Student: What surface does this minibinder cover on its target, the ATP-binding protein of an ABC transporter?

Tutor: It covers helices, strands and loops that offer aromatic and aliphatic side chains, exposed backbone and scattered charges. All the structures and binding outcomes here are computed predictions, not measurements.

Student: The target sequence is: MTDILTVKDLGMKFEDKVIFKDLNFTLSKGSMTALLGANGTGKTTLIRILMGMLQPTTGSFKFAPDTKVGYVPQFRNLDADYPLSIRAFVELNTPLFKNARVKARVNQILKETHLLDIQNTRMGEASGGQKQRAYLAQALLDKPDFIILDEATASLDPVAKEELMSLIKHLNEKHAMTVLFTTHDIPLAKKYMKDYLLFKDKGLVAGKIKDLTEEVGEE

The starting binder is: MTADEVEYLAVQARVVAAFMAELAKQGRPFTEKDAEHMADFIDLHLMQVRFRIRQRRQRRERRRRR

Folding the sequences together gives this model.
């Protein structure tokens, strides 16, 4: 079993406010892990540390060598007059001068994310689910080994949530992509994830998703 | 200018080029709202750029220790 991420004695505080302390966990390559906890318990802070945007107060973390990390943010509603098409939006994560190989990669990713047939639709006119799949498509262009879904299903309707998570499961099964999904949607996590990390008492508790009780989600 | 700084500029250049190309196809002028959309996109993708920069810095530090 090969670890893609190891976190050791990780702590974070802002001035005198402790966000978390003594976090210890590992993620295996190809795992699907839910990061759970109420808002304000440290989920976003941990993600920012892992992405290198915030230095931890104590402790350390290490990705396996040459790990490529993709990031899918929480859905953002774009104005109807947003000018970029779905394809143009996805292509923002490609080189300025695009050769045939890059264009073929964009086509492949648009097909995998079910956007190819609507690639000329403007982002402002796309559904919330289509917008979120466009953010996912953009992240996939870098061929990540590990993808972070940062509340990526929040504010999506139930059908759109299922569509996105089914696509994530497909990527995990077909490409062995490692998934870390931050959410407070417990039923969705139980349906699609295999492991959990739960923020509790400024620390983390780890377990298998099958052992997760309903009481966790009601705090 | 470092390679990392060039990458930050490249993201901005790609965003500007994409918006201008699309607006030209629509035949409409650039607006303050378009500027806001470009700024929002740049902010959204800064995390990915910073992660790549950090990975390159760590590789350079390993080489210097050898």
């Amino acid at each position: 079993m090969t670890d893609i991420l190891t976190v050791k004695d990780l702590g974070m505080k802002f001035e005198d406010k402790v966000i978390f302390k003594d976090l210890n966990f590992t993620l295996s390559k190809g795992s699907m892990t839910a990061l759970l906890g109420a808002n304000g318990t440290g989920k976003t802070t941990l993600i920012r540390i892992l992405m290198g945007m915030l230095q931890p107060t104590t402790g350390s973390f290490k990705f396996a060598p040459d790990t490529k990390v993709g990031y899918v943010p929480q859905f953002r509603n774009l104005d109807a007059d947003y000018p970029l098409s779905i394809r143009a939006f996805v292509e923002l994560n490609t080189p300025l001068f695009k050769n045939a190989r890059v264009k073929a990669r964009v086509n492949q990713i648009l097909k995998e994310t079910h956007l190819l047939d609507i690639q000329n639709t403007r982002m402002g006119e796309a559904s919330g689910g289509q917008k979120q799949r466009a953010y996912l498509a953009q992240a996939l262009l870098d061929k990540p080994d590990f993808i972070i879904l940062d509340e990526a299903t929040a504010s999506l309707d139930p059908v759109a949530k299922e569509e996105l998570m089914s696509l994530i499961k497909h990527l995990n099964e077909k490409h062995a992509m490692t998934v870390l999904f931050t959410t407070h949607d417990i039923p969705l996590a139980k349906k699609y994830m295999k492991d959990y990390l739960l923020f509790k008492d400024k620390g983390l508790v780890a377990g298998k998703i099958k052992d997760l009780t309903e009481e966790v989600g009601e705090e | 200018m470092t390679a990392d700084e060039v990458e930050y500029l490249a993201v901005q250049a790609r965003v500007v080029a994409a918006f201008m190309a699309e607006l030209a196809k629509q035949g409409r002028p650039f607006t303050e709202k378009d500027a806001e959309h470009m700024a929002d996109f740049i902010d959204l993708h800064l995390m990915q750029v910073r992660f790549r920069i950090r990975q390159r810095r760590q590789r350079r530090e390993r080489r210097r220790r050898r």

What happens with binder Arg14 to Tyr and Gln48 to Leu? In helix 1, Arg14 hydrogen-bonds to the backbone of target Leu92 and Thr94; in helix 2, Gln48 grazes target Tyr71.

Tutor: The pair is predicted to be tolerated, with no gain, so the start remains our template, the best design so far. Tyr14 lies against target Leu92 and Leu96 and hydrogen-bonds to Lys98, while Leu48 meets target Tyr71. These contacts may offset the lost backbone bonds.

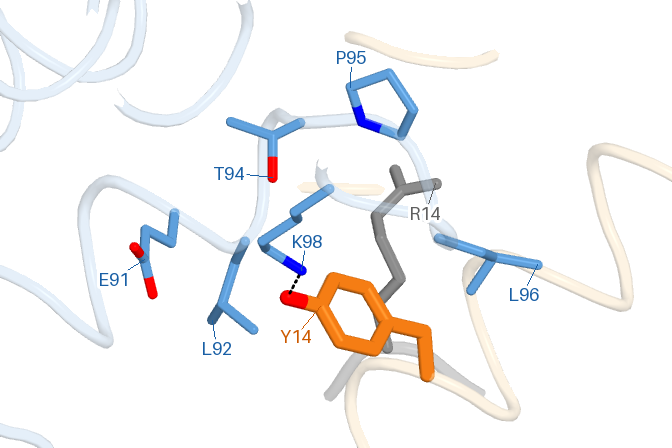
Arg14 to Tyr near target Leu92, Leu96 and Lys98, with the old side chain gray, the new orange and target residues blue. These views use one predicted model apiece and draw its polar contacts as dashes; only those that persist from model to model count as bonds in the text.

Student: What about His37 to Asp and Phe51 to Tyr, in helix 2? His37 touches target Tyr82, and Phe51 sits among target Met51, Phe63 and Val69.

Tutor: Predicted binding is weaker. The candidate has no reliable placement, so contacts cannot explain why or single out either change.

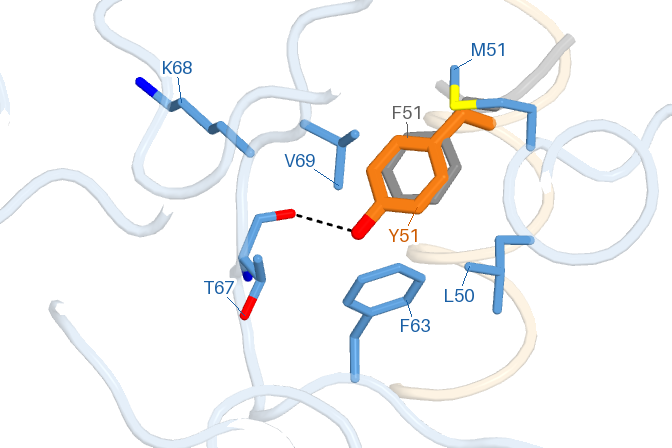
Phe51 to Tyr near target Met51, Phe63 and Val69.

Student: And Phe51 to His at that patch, with Arg59 to Asp? Arg59 forms a salt bridge with target Asp66.

Tutor: This candidate comes out far ahead in the prediction and becomes the template. His51 keeps those neighbours and hydrogen-bonds to the backbone of target Thr67. Asp59 touches target Pro65 and bonds to Asp66's backbone despite their like charges. Backbone bonding may explain the gain, though neither change is isolated.

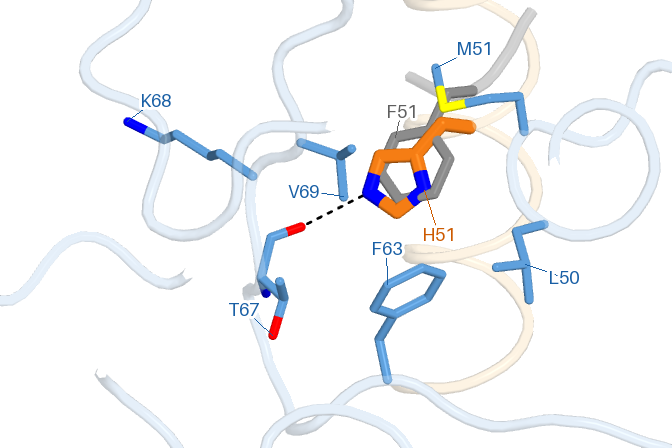
Phe51 to His near target Met51, Phe63, Thr67 and Val69.

Student: How about His37 to Asp, Leu44 to Ser and Arg54 to Glu? Along helix 2, His37 touches target Asp79 and Tyr82, Leu44 target Tyr71, Pro73 and Tyr135, and Arg54 target Phe61.

Tutor: The modelled interaction gets weaker. Asp37 still meets target Tyr82, but Ser44 only brushes target Arg76 and Glu54 has no lasting partner. Lost hydrophobic packing is a plausible cause.

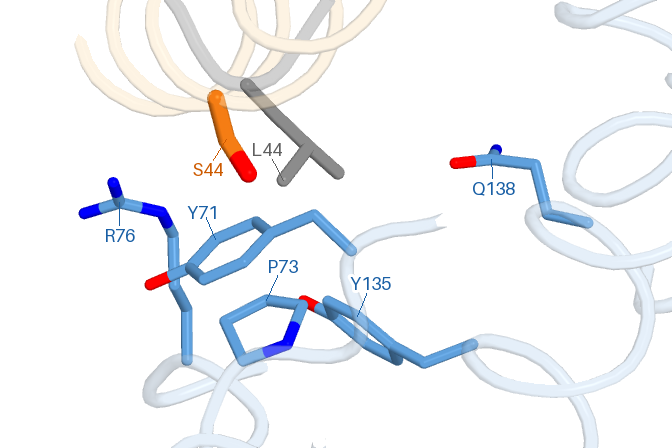
Leu44 to Ser near target Tyr71, Pro73 and Tyr135.

Student: What of Arg14 to Glu, at the backbone contact with target Leu92 and Thr94, plus Leu44 to Phe, by target Tyr71 and Tyr135?

Tutor: Predicted affinity is far lower, and no dependable pose emerges. Glutamate cannot donate arginine's hydrogen bonds and phenylalanine may crowd its site, but both are conjectures.

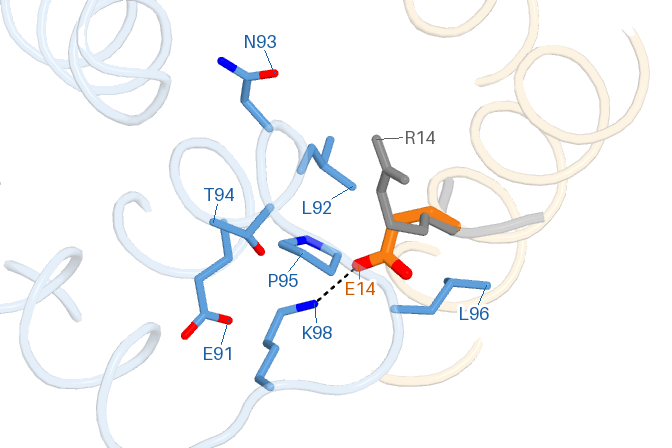
Arg14 to Glu near target Leu92, Thr94 and Leu96.

Student: And Gln26 to Ala in helix 1, with Gln55 to Lys in helix 2? They bond to the target backbone at Pro83 and Ala64, respectively.

Tutor: Together they are predicted to be severely damaging. The binder's position becomes uncertain, perhaps because both amides help anchor it.

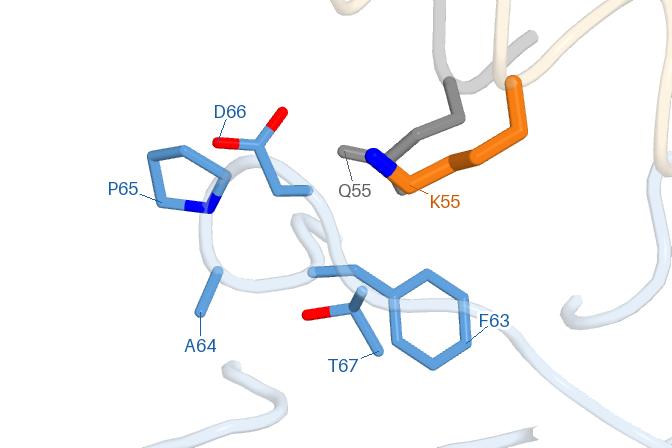
Gln55 to Lys near target Ala64, Asp66 and Thr67.

Student: What about His45 to Ser and Gln55 to Val? His45 touches target Asn93 and bonds to Gln138; Gln55 meets target Ala64 and Thr67.

Tutor: This one comes out behind in the prediction. Ser45 has no steady contact, and Val55 rests on target Asp66 without the backbone bond. The shorter side chains probably give up useful hydrogen bonds.

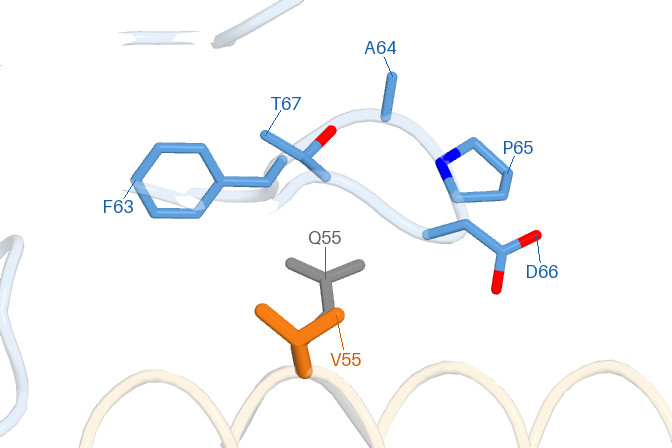
Gln55 to Val near target Ala64, Asp66 and Thr67.

Student: How do Lys25 to Glu and Phe41 to Tyr fare? Lys25, in helix 1, has no regular target partner; Phe41, in helix 2, lies against target Phe89, Leu92 and Gln138.

Tutor: Predicted binding is stronger, and both enter the template. Glu25 stays off the interface, while Tyr41 keeps target Phe89 and Leu92 and hydrogen-bonds to Gln138. That bond may help, though the charge reversal could also contribute.

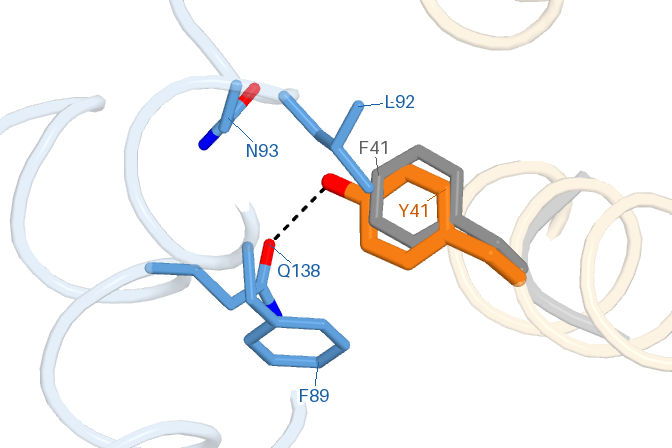
Phe41 to Tyr near target Phe89, Leu92 and Gln138.

Student: And Glu22 to Leu with Arg54 to Glu? Glu22, in helix 1, touches target Pro83 and Leu84; Arg54 leans on target Phe61 and bonds to its backbone.

Tutor: The modelled interaction gets much weaker, with no trustworthy pose to explain it. Glu54 appears in another losing candidate, which makes it suspect without proving it responsible.

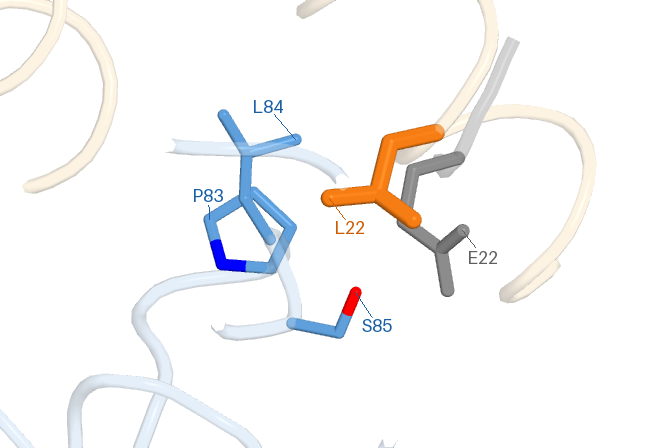
Glu22 to Leu, laid onto the template's pose, near target Pro83 and Leu84.

Student: What about Leu44 to Phe, His45 to Gln and Gln55 to Arg? Leu44 sits on target Tyr71, Pro73 and Tyr135, His45 now just grazes target Asn93, and Gln55 bonds to target Ala64.

Tutor: Predicted affinity is much lower. Phe44 keeps its neighbours, Gln45 skims target Asn93 and Gln138, and Arg55 retains the backbone bond. However, binder His51 loses its bonds to target Met51 and Thr67, suggesting that bulkier residues shift the helix.

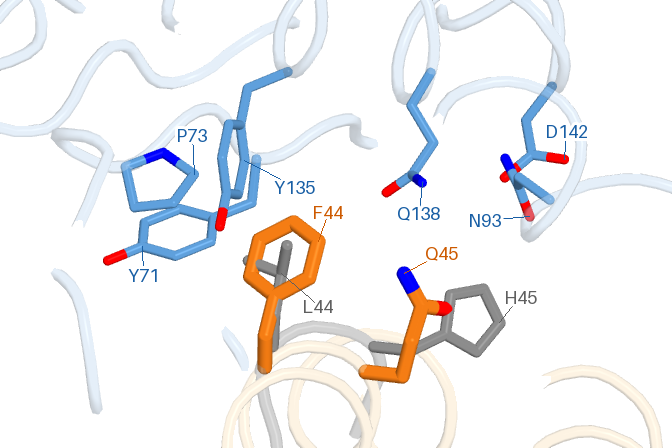
Leu44 to Phe and His45 to Gln near target Tyr71, Asn93, Tyr135 and Gln138.

Student: And Lys33 to Arg, Leu44 to Met and Gln58 to Leu, all in helix 2? Lys33 brushes target Asp79, Leu44 occupies that same patch, and Gln58 touches target Lys62 and bonds to Phe63's backbone.

Tutor: The candidate falls far behind in the prediction. Arg33 gains a salt bridge to target Asp79, but Met44 loses target Tyr71 and Leu58 disengages. Those losses seem to outweigh the bridge.

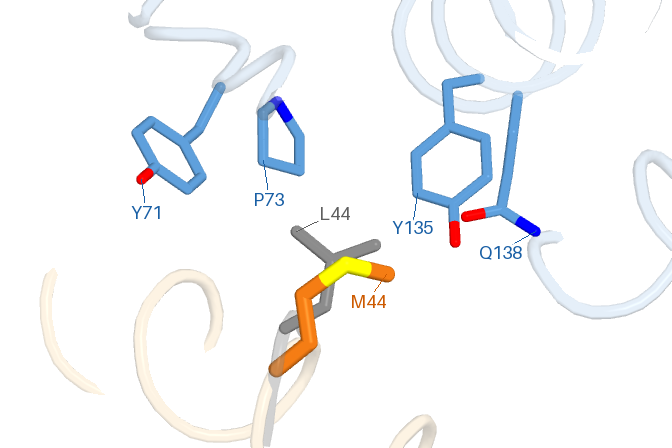
Leu44 to Met near target Tyr71, Pro73 and Tyr135.

Student: What of Tyr41 to Asp, His45 to Gln and Arg54 to Leu? Tyr41 contacts target Phe89, Leu92 and Gln138, His45 skims target Asn93, and Arg54 holds target Phe61.

Tutor: The combination is predicted to be highly advantageous and becomes the template. Asp41 hydrogen-bonds to target Tyr82, Gln45 takes over the bond to target Gln138, and Leu54 lies against target Phe61 and Phe63. Binder Gln48 also gains bonds to the target backbone at Val69 and Tyr71. Leucine plausibly suits those aromatic rings, but no change earns the credit alone.

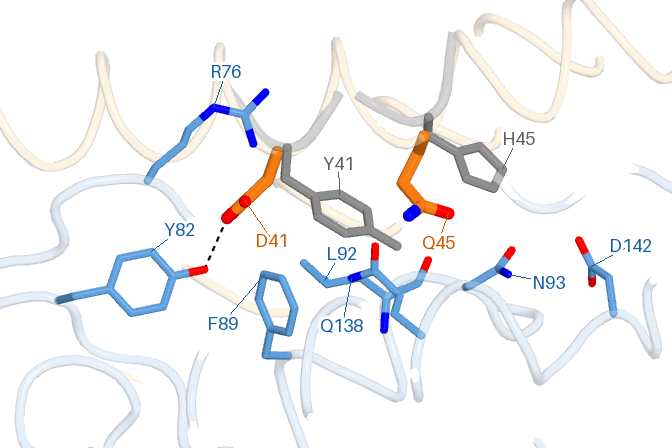
Tyr41 to Asp and His45 to Gln near target Tyr82, Leu92, Asn93 and Gln138.

Student: How about Phe19 to Tyr and Arg52 to Lys? Phe19, in helix 1, covers target Tyr82, Pro83 and Leu84; Arg52, in helix 2, pairs with target Asp142.

Tutor: Predicted binding is about the same, so the template stays. Tyr19 keeps target Pro83 and Leu84, and Lys52 keeps the salt bridge, apparently preserving the chemistry that matters.

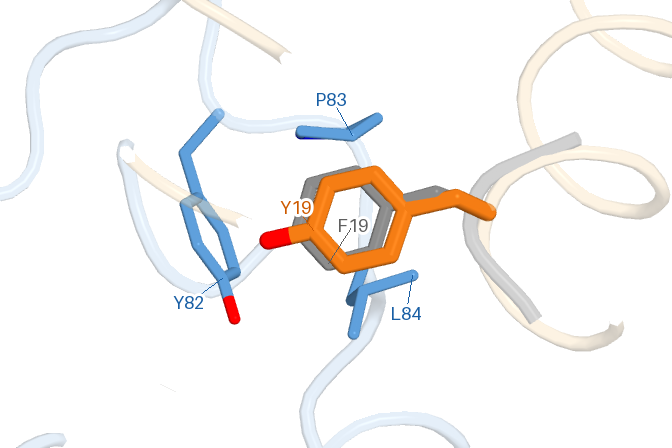
Phe19 to Tyr near target Tyr82, Pro83 and Leu84.

Student: And Ala17 to Leu with His37 to Tyr? Ala17, in helix 1, scarcely reaches target Leu96; His37 rests on target Leu78 and Tyr82.

Tutor: The candidate comes out level in the prediction and is not kept. Leu17 meets target Leu96, while Tyr37 bonds to target Asp81 and touches Tyr82 and Pro83. The contacts don't explain the lack of gain.

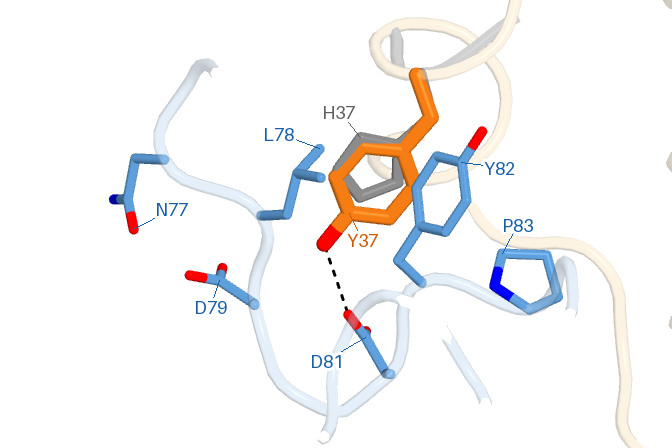
His37 to Tyr near target Asp81, Tyr82 and Pro83.

Student: What if His37 to Tyr, by that same target loop, accompanies Asp40 to Glu? Asp40, in helix 2, forms a salt bridge with target Arg76.

Tutor: Predicted affinity is essentially unchanged, and the template stands. Tyr37 bonds to target Asp79 and Asp81, and Glu40 preserves the bridge. The new bonds may merely replace bonds to water.

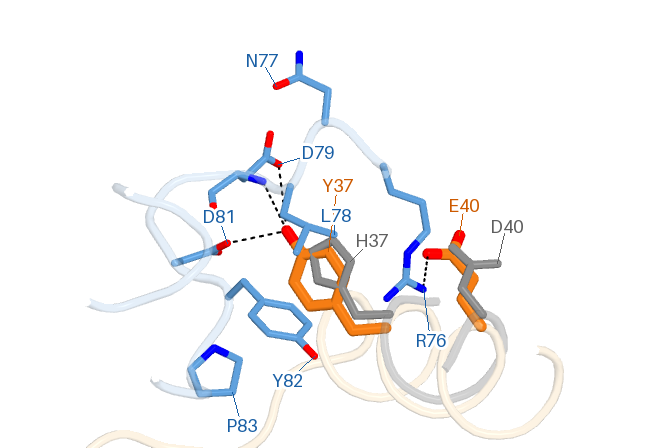
His37 to Tyr and Asp40 to Glu near target Arg76, Asp79 and Asp81.

Student: And Ala17 to Val, beside target Leu96, with Gln55 to Asn? Gln55 bonds to target Ala64 and touches Asp66 and Thr67.

Tutor: The modelled interaction gets weaker. Val17 touches target Leu96, and Asn55 bonds to the backbone of target Thr67 instead. Binder Gln48 and Asp59 lose their bonds to the target backbone, so the shorter amide may pull the helix out of position.

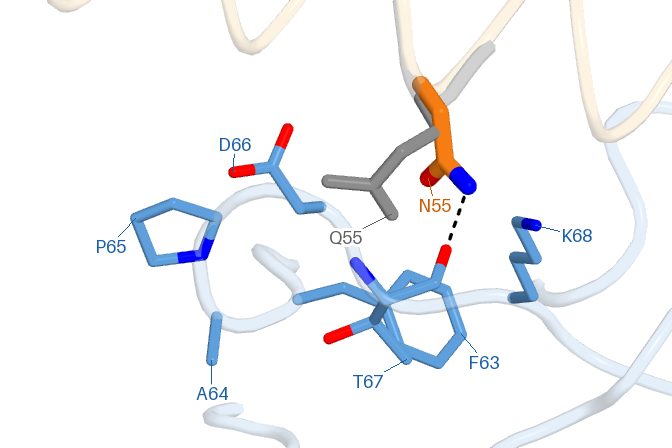
Gln55 to Asn near target Ala64, Asp66 and Thr67.

Student: Which design is best overall?

Tutor: The current template, whose predicted binding is far stronger than the start's, with a confidently modelled interface. It carries Lys25 to Glu, Phe41 to Asp by way of Tyr, His45 to Gln, Phe51 to His, Arg54 to Leu and Arg59 to Asp.

Its sequence is: MTADEVEYLAVQARVVAAFMAELAEQGRPFTEKDAEHMADDIDLQLMQVRHRILQRRQDRERRRRR

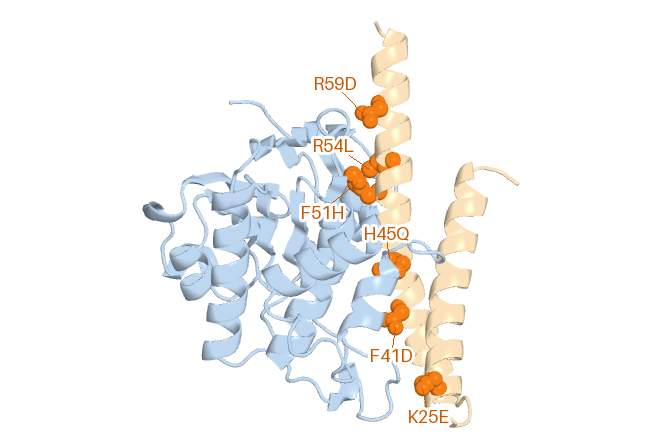
The whole final complex, with the target pale blue, the binder pale orange and side chains that differ from the start as orange spheres.

Student: So what does this target want from a binder?

Tutor: The predictions favor well-sized hydrophobic side chains beside polar ones that reach exposed backbone. Helix 2 carries most of the interface: Leu44 against target Tyr71, Pro73 and Tyr135, Leu54 against target Phe61 and Phe63, and His51's compact ring against target Met51, Phe63 and Val69. Binder Gln48, Gln55, Gln58 and Asp59 bond to the target backbone, Asp41 and Gln45 to target Tyr82 and Gln138. An acid at binder position 40 and a base at 52 complement target Arg76 and Asp142, while helix 1 offers an aromatic ring at 19 to target Pro83 and Leu84.

The predictions disfavor replacing binder Leu44 or Gln55, or introducing Asp37 or Glu54. Every candidate doing so falls behind, though each also carries other changes, so these cautions are inferences.